# Shaping a minibinder for a twin-arginine translocation pathway signal protein

Target, a twin-arginine translocation pathway signal protein from Rhodobacterales: MPKDRVCATDTALPVTRRAALTGAAALAASLPPASSVMAGASEDPILPLYREWVQARKDWYALADLPGNEDWDSPETIEAQDREDRAFWALCDLTPCSMEGVAALAHVLWVLDGPSVVPTHPEYADQCAWPENRLLAAIWRAGSGQTGLPGAA

Starting minibinder, 64 residues: NDYEYKYYRKRFMLKLQKEFEKDRKKRGITSPEEIRELYREYKEKYEEKFEKWWNERYGGYEDQ

Predicted structure:
Amino acid sequence: MPKDRVCATDTALPVTRRAALTGAAALAASLPPASSVMAGASEDPILPLYREWVQARKDWYALADLPGNEDWDSPETIEAQDREDRAFWALCDLTPCSMEGVAALAHVLWVLDGPSVVPTHPEYADQCAWPENRLLAAIWRAGSGQTGLPGAA
Amino acid sequence: NDYEYKYYRKRFMLKLQKEFEKDRKKRGITSPEEIRELYREYKEKYEEKFEKWWNERYGGYEDQ
């Protein structure tokens, strides 16, 4: 067994400490979704950075439609790109502590290294079928609970 | 700086995607062969725009 799907984190560790005690989670995974972490203190630090990364990209993408911004150089565009840059590089230094954080990093990586053509291009489906992209999309689906593929943006 | 180059090039590909899709829809292009041709045109255009932007910012010494 080579090992690869060892979601080493899956059960091996953390959450075994409390949730397992209850056994009340009838259908549940052995782990309580109620949480591996204490309420109120523990949003995955990936998630605020990921939300900023998404929002900043959305902002400068939309700003390209404004008259006079055909060169992508309005102050608002530069400010949005600065926000994206700070979030991206900070994300590179963190380890997620939630499945939602894992999905966030999978999305960021899909944008950086996923398919190299736009979704309407005839080669897009073939590139999505490359093994590395299939694995990355599976990670994203597992962490996000969504179906399909990460967004290109 | 190869990692910044790669990241910022992907940023320009989002701009390409936006303008390509607007033009493709305006022209009513749906066949794979026409999509490939239009995409090639936009890719060349946006690669040139990116290289100009990159060189002005990080710069080749005398390429301005």

The target's site combines aromatic residues (Trp60, Tyr61, Trp72, Phe88, Trp89), acidic residues (Asp65, Glu84, Asp85) and a loop spanning Ser116 to Pro122. The binder's first helix lies across the site, while its second meets the loop. Every structure and binding outcome here is computed, and nothing is measured.

## Y8N+L14Q

Problem: In the binder's first helix, Tyr8 hydrogen-bonds to target Asp85, and Leu14 rests against target Trp60, Tyr61 and Ala153. Which direction does predicted affinity move with Y8N+L14Q?

Solution: Downward, so the starting design remains the running best. Asn8 only grazes target Gln81, and Gln14 trades nonpolar packing for a hydrogen bond to target Arg57. Lost packing at either position could be responsible.

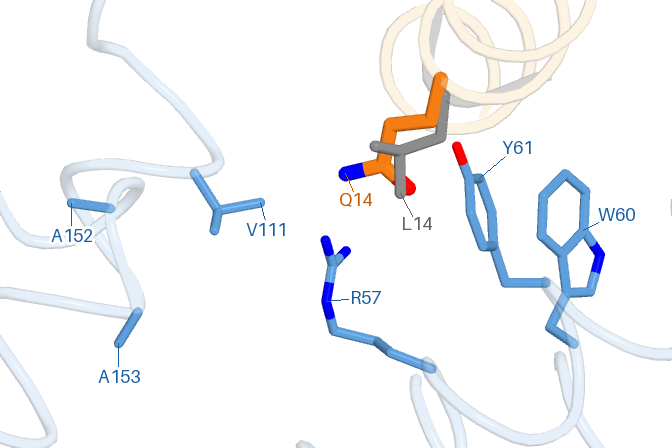
L14Q near target Arg57, Trp60 and Tyr61, with the old side chain gray, the new one orange and target residues blue. Each close-up shows one of several predicted models, with close polar atoms joined by dashes; only those that persist from model to model count as bonds in the text.

## Q17F+Y39M

Problem: Binder Gln17 touches target Val118, while second-helix Tyr39 covers target Val117, Val118 and His121. Does Q17F+Y39M give better predicted affinity than the running best has?

Solution: No, far poorer. Phe17 spreads over target Ser116, Val117 and Val118, but Met39 reaches only target His121. Losing the ring at 39 may be the cost, though Phe17 could contribute.

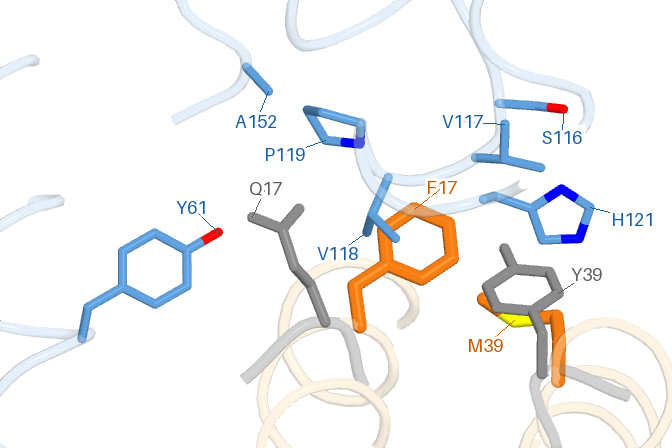
Q17F+Y39M beside target Ser116, Val117, Val118 and His121.

## Y39T

Problem: Now binder Tyr39, which lies against the target's loop, changes alone. How does Y39T stack up against the running best on predicted binding?

Solution: Far behind it. Thr39 keeps target His121 but loses Val117 and Val118. This version of the binder appears to depend on tyrosine's broad coverage of the loop.

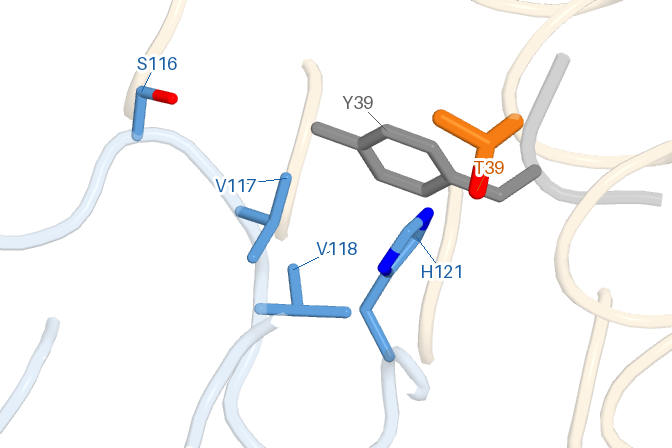
Y39T beside target Val117, Val118 and His121.

## K18E

Problem: Binder Lys18, in the first helix, forms a salt bridge with target Asp65, leans on target Tyr61 and hydrogen-bonds to its backbone. Which way does modelled affinity move with K18E?

Solution: Downward. The binder shifts, and Glu18 merely brushes target Val118. Repulsion between the new carboxylate and target Asp65 is a likely cause.

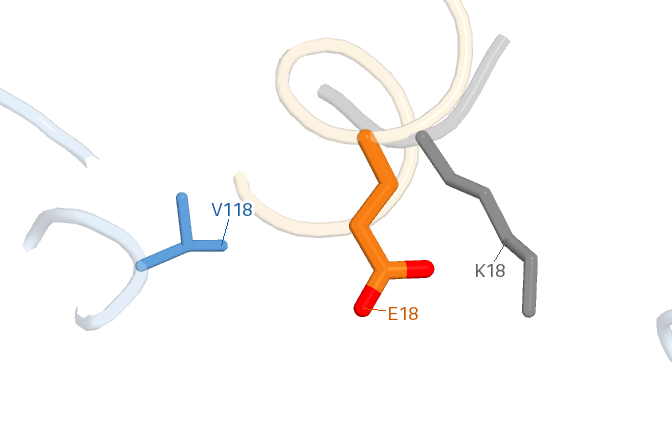
K18E near target Val118, with the old binder laid onto the new pose.

## K18A

Problem: Alanine cuts back the same binder lysine, which engages target Tyr61 and Asp65. Does K18A improve on the running best's predicted affinity?

Solution: No, it is about equal, and lysine stays. Ala18 still touches target Tyr61, while binder Tyr7 rearranges its contacts. The salt bridge seems dispensable, suggesting that glutamate's problem goes beyond losing it.

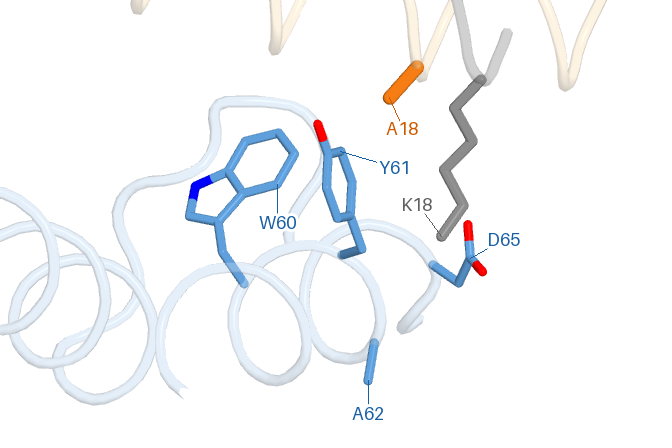
K18A near target Trp60, Tyr61 and Asp65.

## R36M+Y39W

Problem: On the binder's second helix, Arg36 meets target Pro122, and Tyr39 meets target Val117, Val118 and His121. How does R36M+Y39W compare with the running best on computed binding?

Solution: It falls behind. Trp39 keeps tyrosine's partners, and Met36 touches target His121 as well as Pro122. The contacts do not explain the decline.

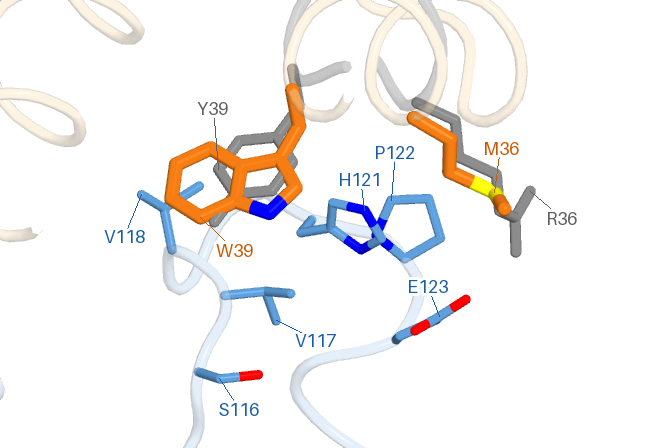
R36M+Y39W beside target Val117, Val118, His121 and Pro122.

## K10Y+R57N

Problem: Binder Lys10, in the first helix, touches target Leu112. The binder's own Arg57, in the second, has no lasting target contact. Where does predicted affinity go with K10Y+R57N?

Solution: Upward, making this the running best. Tyr10 covers target Val111 and Leu112, and binder Tyr7 moves its hydrogen bonding from target Trp53 and Glu84 to Asp85. A ring plausibly suits the nonpolar patch better than lysine, but neither change is tested alone.

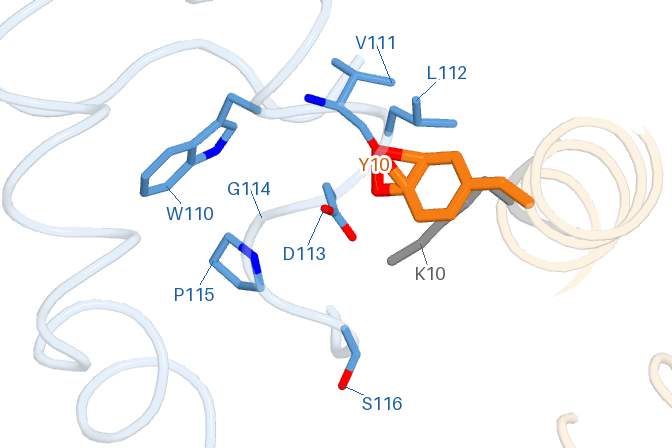
K10Y beside target Val111 and Leu112.

## E19H+K22R

Problem: In the binder's first helix, Glu19 hydrogen-bonds to target Trp72, while Lys22 pairs with target Asp65 and bonds to the Ala64 backbone. Does E19H+K22R give better expected affinity than the running best has?

Solution: No, poorer. The pose shifts, His19 touches target Trp72 without the hydrogen bond, and Arg22 scarcely reaches target Ala64. The lost polar interactions may account for this.

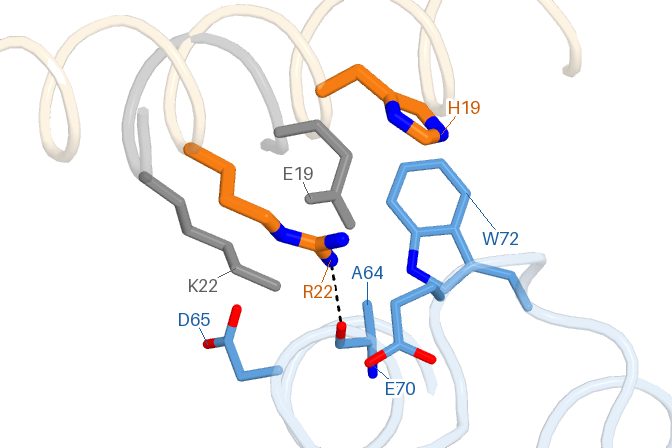
E19H+K22R near target Ala64, Asp65 and Trp72.

## Y7F

Problem: Binder Tyr7, early in the first helix, sits against target Asp85, Phe88 and Trp89, hydrogen-bonding to the aspartate. How does Y7F stack up against the running best on modelled binding?

Solution: Far behind it. Phe7 keeps the same packing partners but cannot make the hydrogen bond. Since only the hydroxyl is removed, its bond to target Asp85 is probably an important anchor.

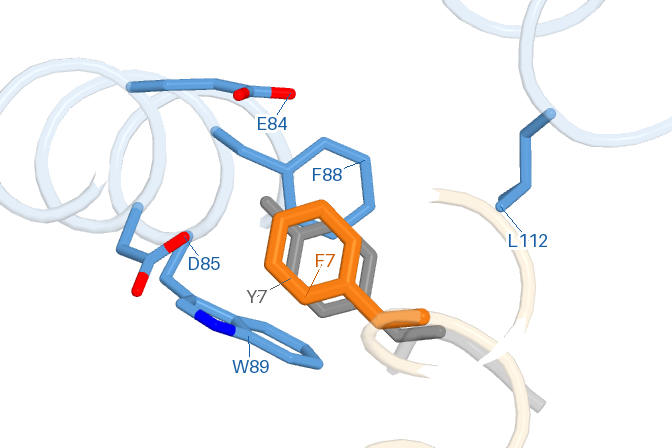
Y7F beside target Asp85, Phe88 and Trp89.

## R24K

Problem: Binder Arg24, late in the first helix, rests on target Thr120. Which direction does computed affinity move with R24K?

Solution: Downward. Lys24 hydrogen-bonds to target Thr120, but binder Glu19 and Ile35 lose packing against target Trp72 and His121, respectively. Charge is conserved, so arginine's shape may help seat the binder.

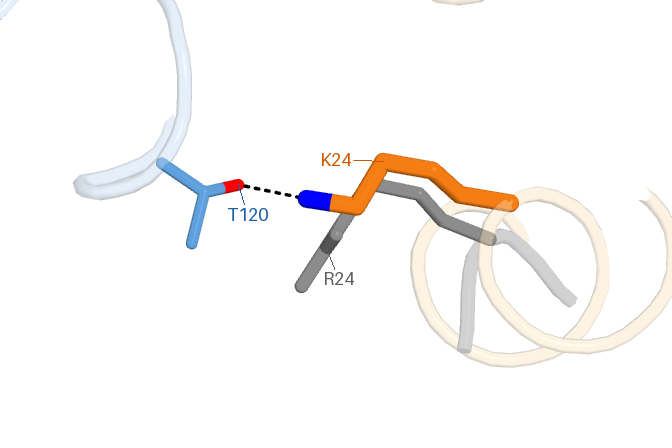
R24K beside target Thr120.

## K15M

Problem: Binder Lys15, midway along the first helix, lies against target Trp60 and Trp72. Does K15M give better predicted affinity than the running best has?

Solution: Yes, and the change is carried forward. Met15 touches the same tryptophans. It probably suits their rings by offering a flexible chain without a charge that is costly to shield from water.

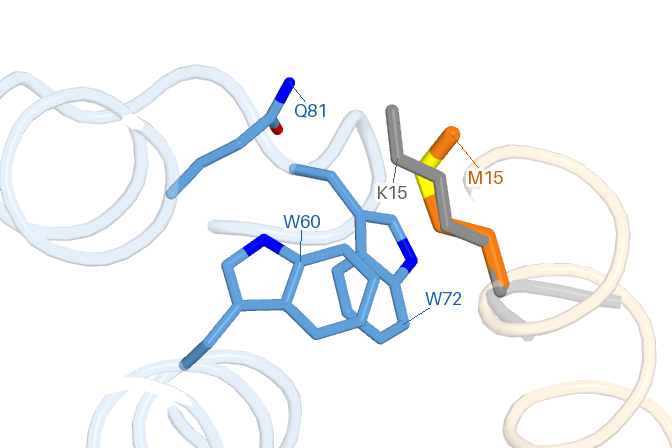
K15M beside target Trp60 and Trp72.

## K18L+P32L

Problem: Binder Lys18 now touches target Tyr61, Ala64 and Trp72 and pairs with Asp65. Binder Pro32, in the second helix, meets target Pro122. How does K18L+P32L fare against the running best on predicted binding?

Solution: It trails. Leu18 contacts target Trp60, Tyr61 and Trp72, and Leu32 keeps target Pro122. The salt bridge from 18 disappears, but alanine tolerates that loss, so leucine's shape or the proline replacement may matter more.

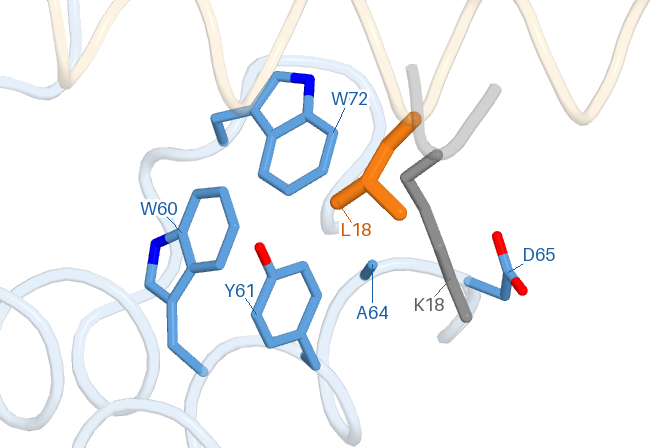
K18L among target Trp60, Tyr61, Asp65 and Trp72.

## K18Y

Problem: Binder Lys18 again starts among target Tyr61, Ala64, Asp65 and Trp72. Which way does expected affinity move with K18Y?

Solution: Upward, and this variant becomes the running best. Tyr18 packs against all those residues and hydrogen-bonds to target Asp65, which also gains a salt bridge from binder Lys22. Tyrosine likely serves the aromatic neighbors and the acid at once.

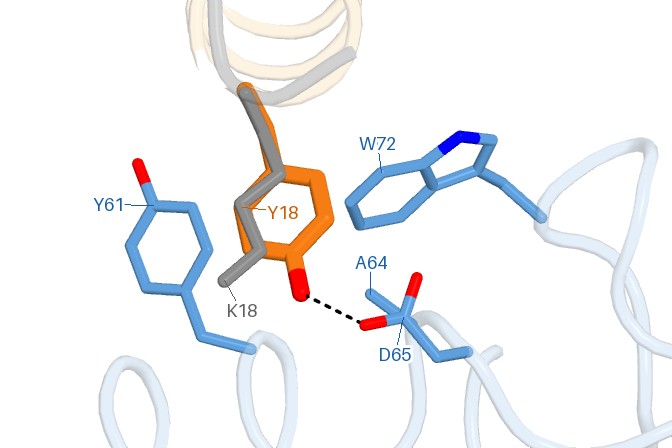
K18Y among target Tyr61, Ala64, Asp65 and Trp72.

## E21K+R24Q

Problem: The binder's first-helix Glu21 and Arg24 both touch target Thr120, with Glu21 hydrogen-bonding to it. Does E21K+R24Q beat the running best's modelled affinity?

Solution: No, it is about equal, and neither change is kept. Lys21 moves to target Val118, while Gln24 takes over hydrogen bonding to target Thr120, which may compensate.

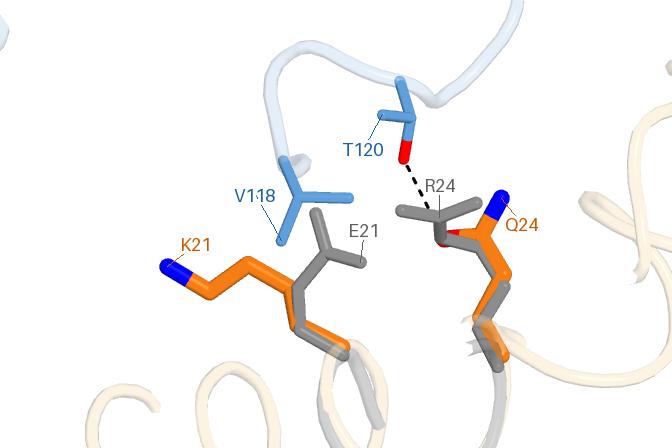
E21K+R24Q near target Val118 and Thr120.

## L14I

Problem: Binder Leu14 presses against target Trp60. How does L14I stack up against the running best on computed binding?

Solution: Roughly level, so leucine stays. Ile14 also meets target Trp60, suggesting that either branched nonpolar side chain serves.

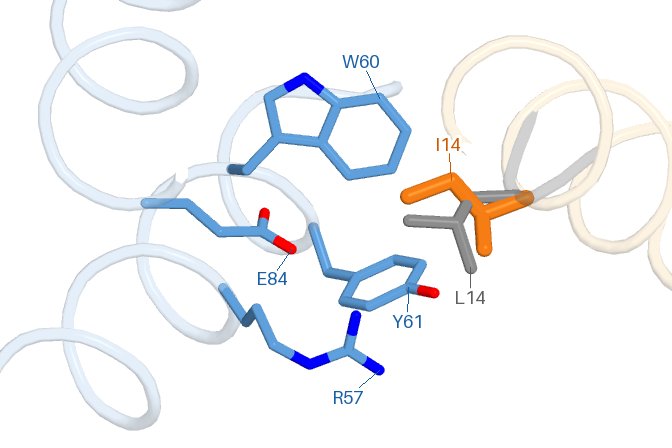
L14I near target Arg57, Trp60 and Tyr61.

## M15F+E19R

Problem: Binder Met15 touches target Trp60 and Trp72, and binder Glu19 hydrogen-bonds to the latter. Which direction does predicted affinity take with M15F+E19R?

Solution: Downward. Phe15 keeps the tryptophans, but Arg19 leaves target Trp72 for Asp65 and the Ala64 backbone, and the binder repositions. Extra bulk at 15 or the redirected side chain at 19 could be responsible.

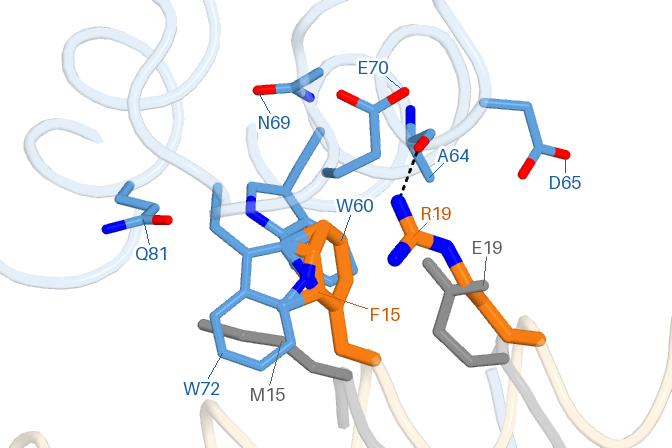
M15F+E19R near target Trp60, Ala64, Asp65 and Trp72.

## Y39W+Y58F

Problem: Binder Tyr39 now touches target Val117 and His121 and hydrogen-bonds to the Ser116 backbone. Binder Tyr58, farther along the second helix, makes no consistent target contact. Does Y39W+Y58F give better predicted affinity than the running best has?

Solution: No, about equal, and both tyrosines stay. In a shifted pose, Trp39 loses the hydrogen bond but adds target Val118, perhaps an even trade. Phe58 remains outside the interface.

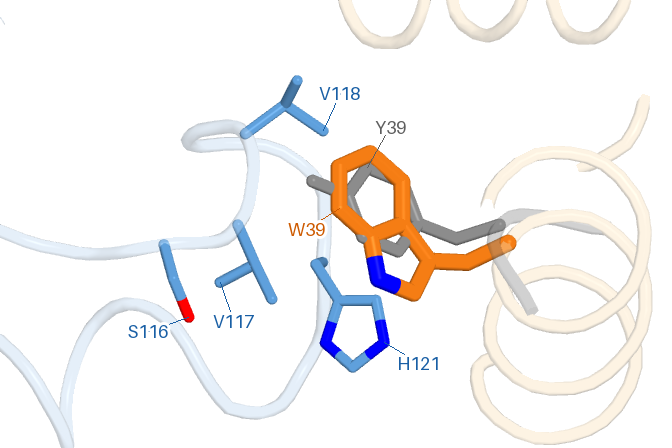
Y39W beside target Ser116, Val117, Val118 and His121.

## Y39N

Problem: A small amide replaces binder Tyr39, the partner of target Ser116, Val117 and His121. How does Y39N compare with the running best on modelled binding?

Solution: Roughly level, and tyrosine is retained. Asn39 touches only target His121, as threonine does, so these contacts do not explain the different outcomes. The revised first helix may make the binder less reliant on this position.

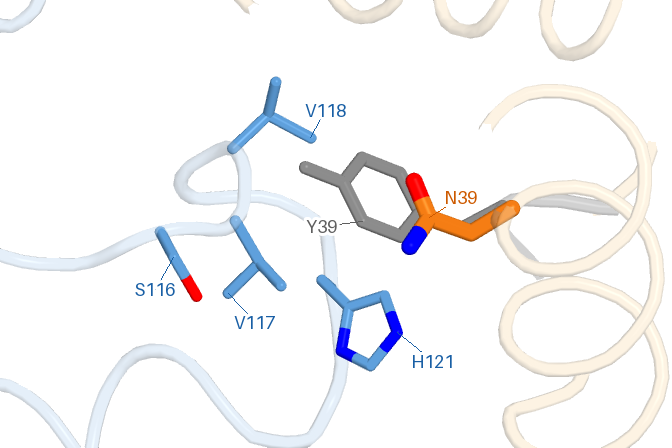
Y39N near target Ser116, Val117 and His121.

## What the predictions favor

The overall best design carries K10Y+K15M+K18Y+R57N and is predicted to bind far better than the start, with a confidently modelled interface.

Its sequence: NDYEYKYYRYRFMLMLQYEFEKDRKKRGITSPEEIRELYREYKEKYEEKFEKWWNENYGGYEDQ

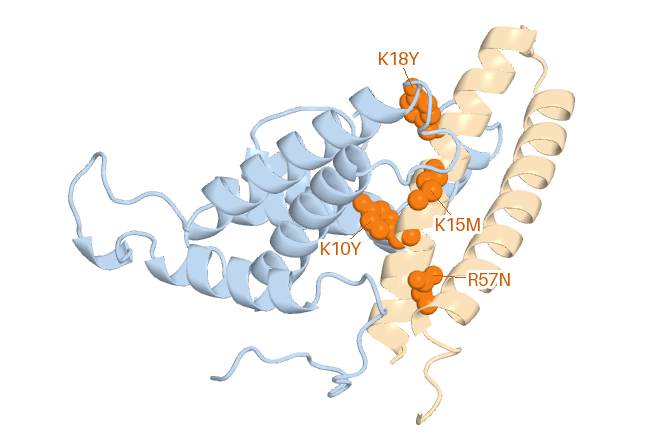
The whole final complex, with the target pale blue, the binder pale orange and the K10Y+K15M+K18Y+R57N side chains as orange spheres.

The predictions favor a first helix that covers the target's nonpolar surfaces while supplying partners for its acids. Binder Tyr7 needs its hydroxyl, apparently for target Asp85, and binder Tyr18 similarly combines packing with a hydrogen bond to target Asp65. The target's tryptophans suit methionine at binder position 15 and leucine or isoleucine at 14. Binder Tyr10 covers target Val111 and Leu112, though its benefit is seen only alongside R57N. Binder Arg11, never varied, forms salt bridges with target Glu84 and Asp85.

Along the target's loop, the predictions prefer arginine to lysine at binder position 24. No replacement tried improves on binder Tyr39, although the later design tolerates alternatives.

The changes to avoid in the binder are removing the hydroxyl at 7, placing an acid at 18, and shrinking 39 to threonine in the starting design. Paired changes suggest, less firmly, keeping 14 nonpolar and preserving Glu19 and Lys22 as partners for target Trp72 and Asp65.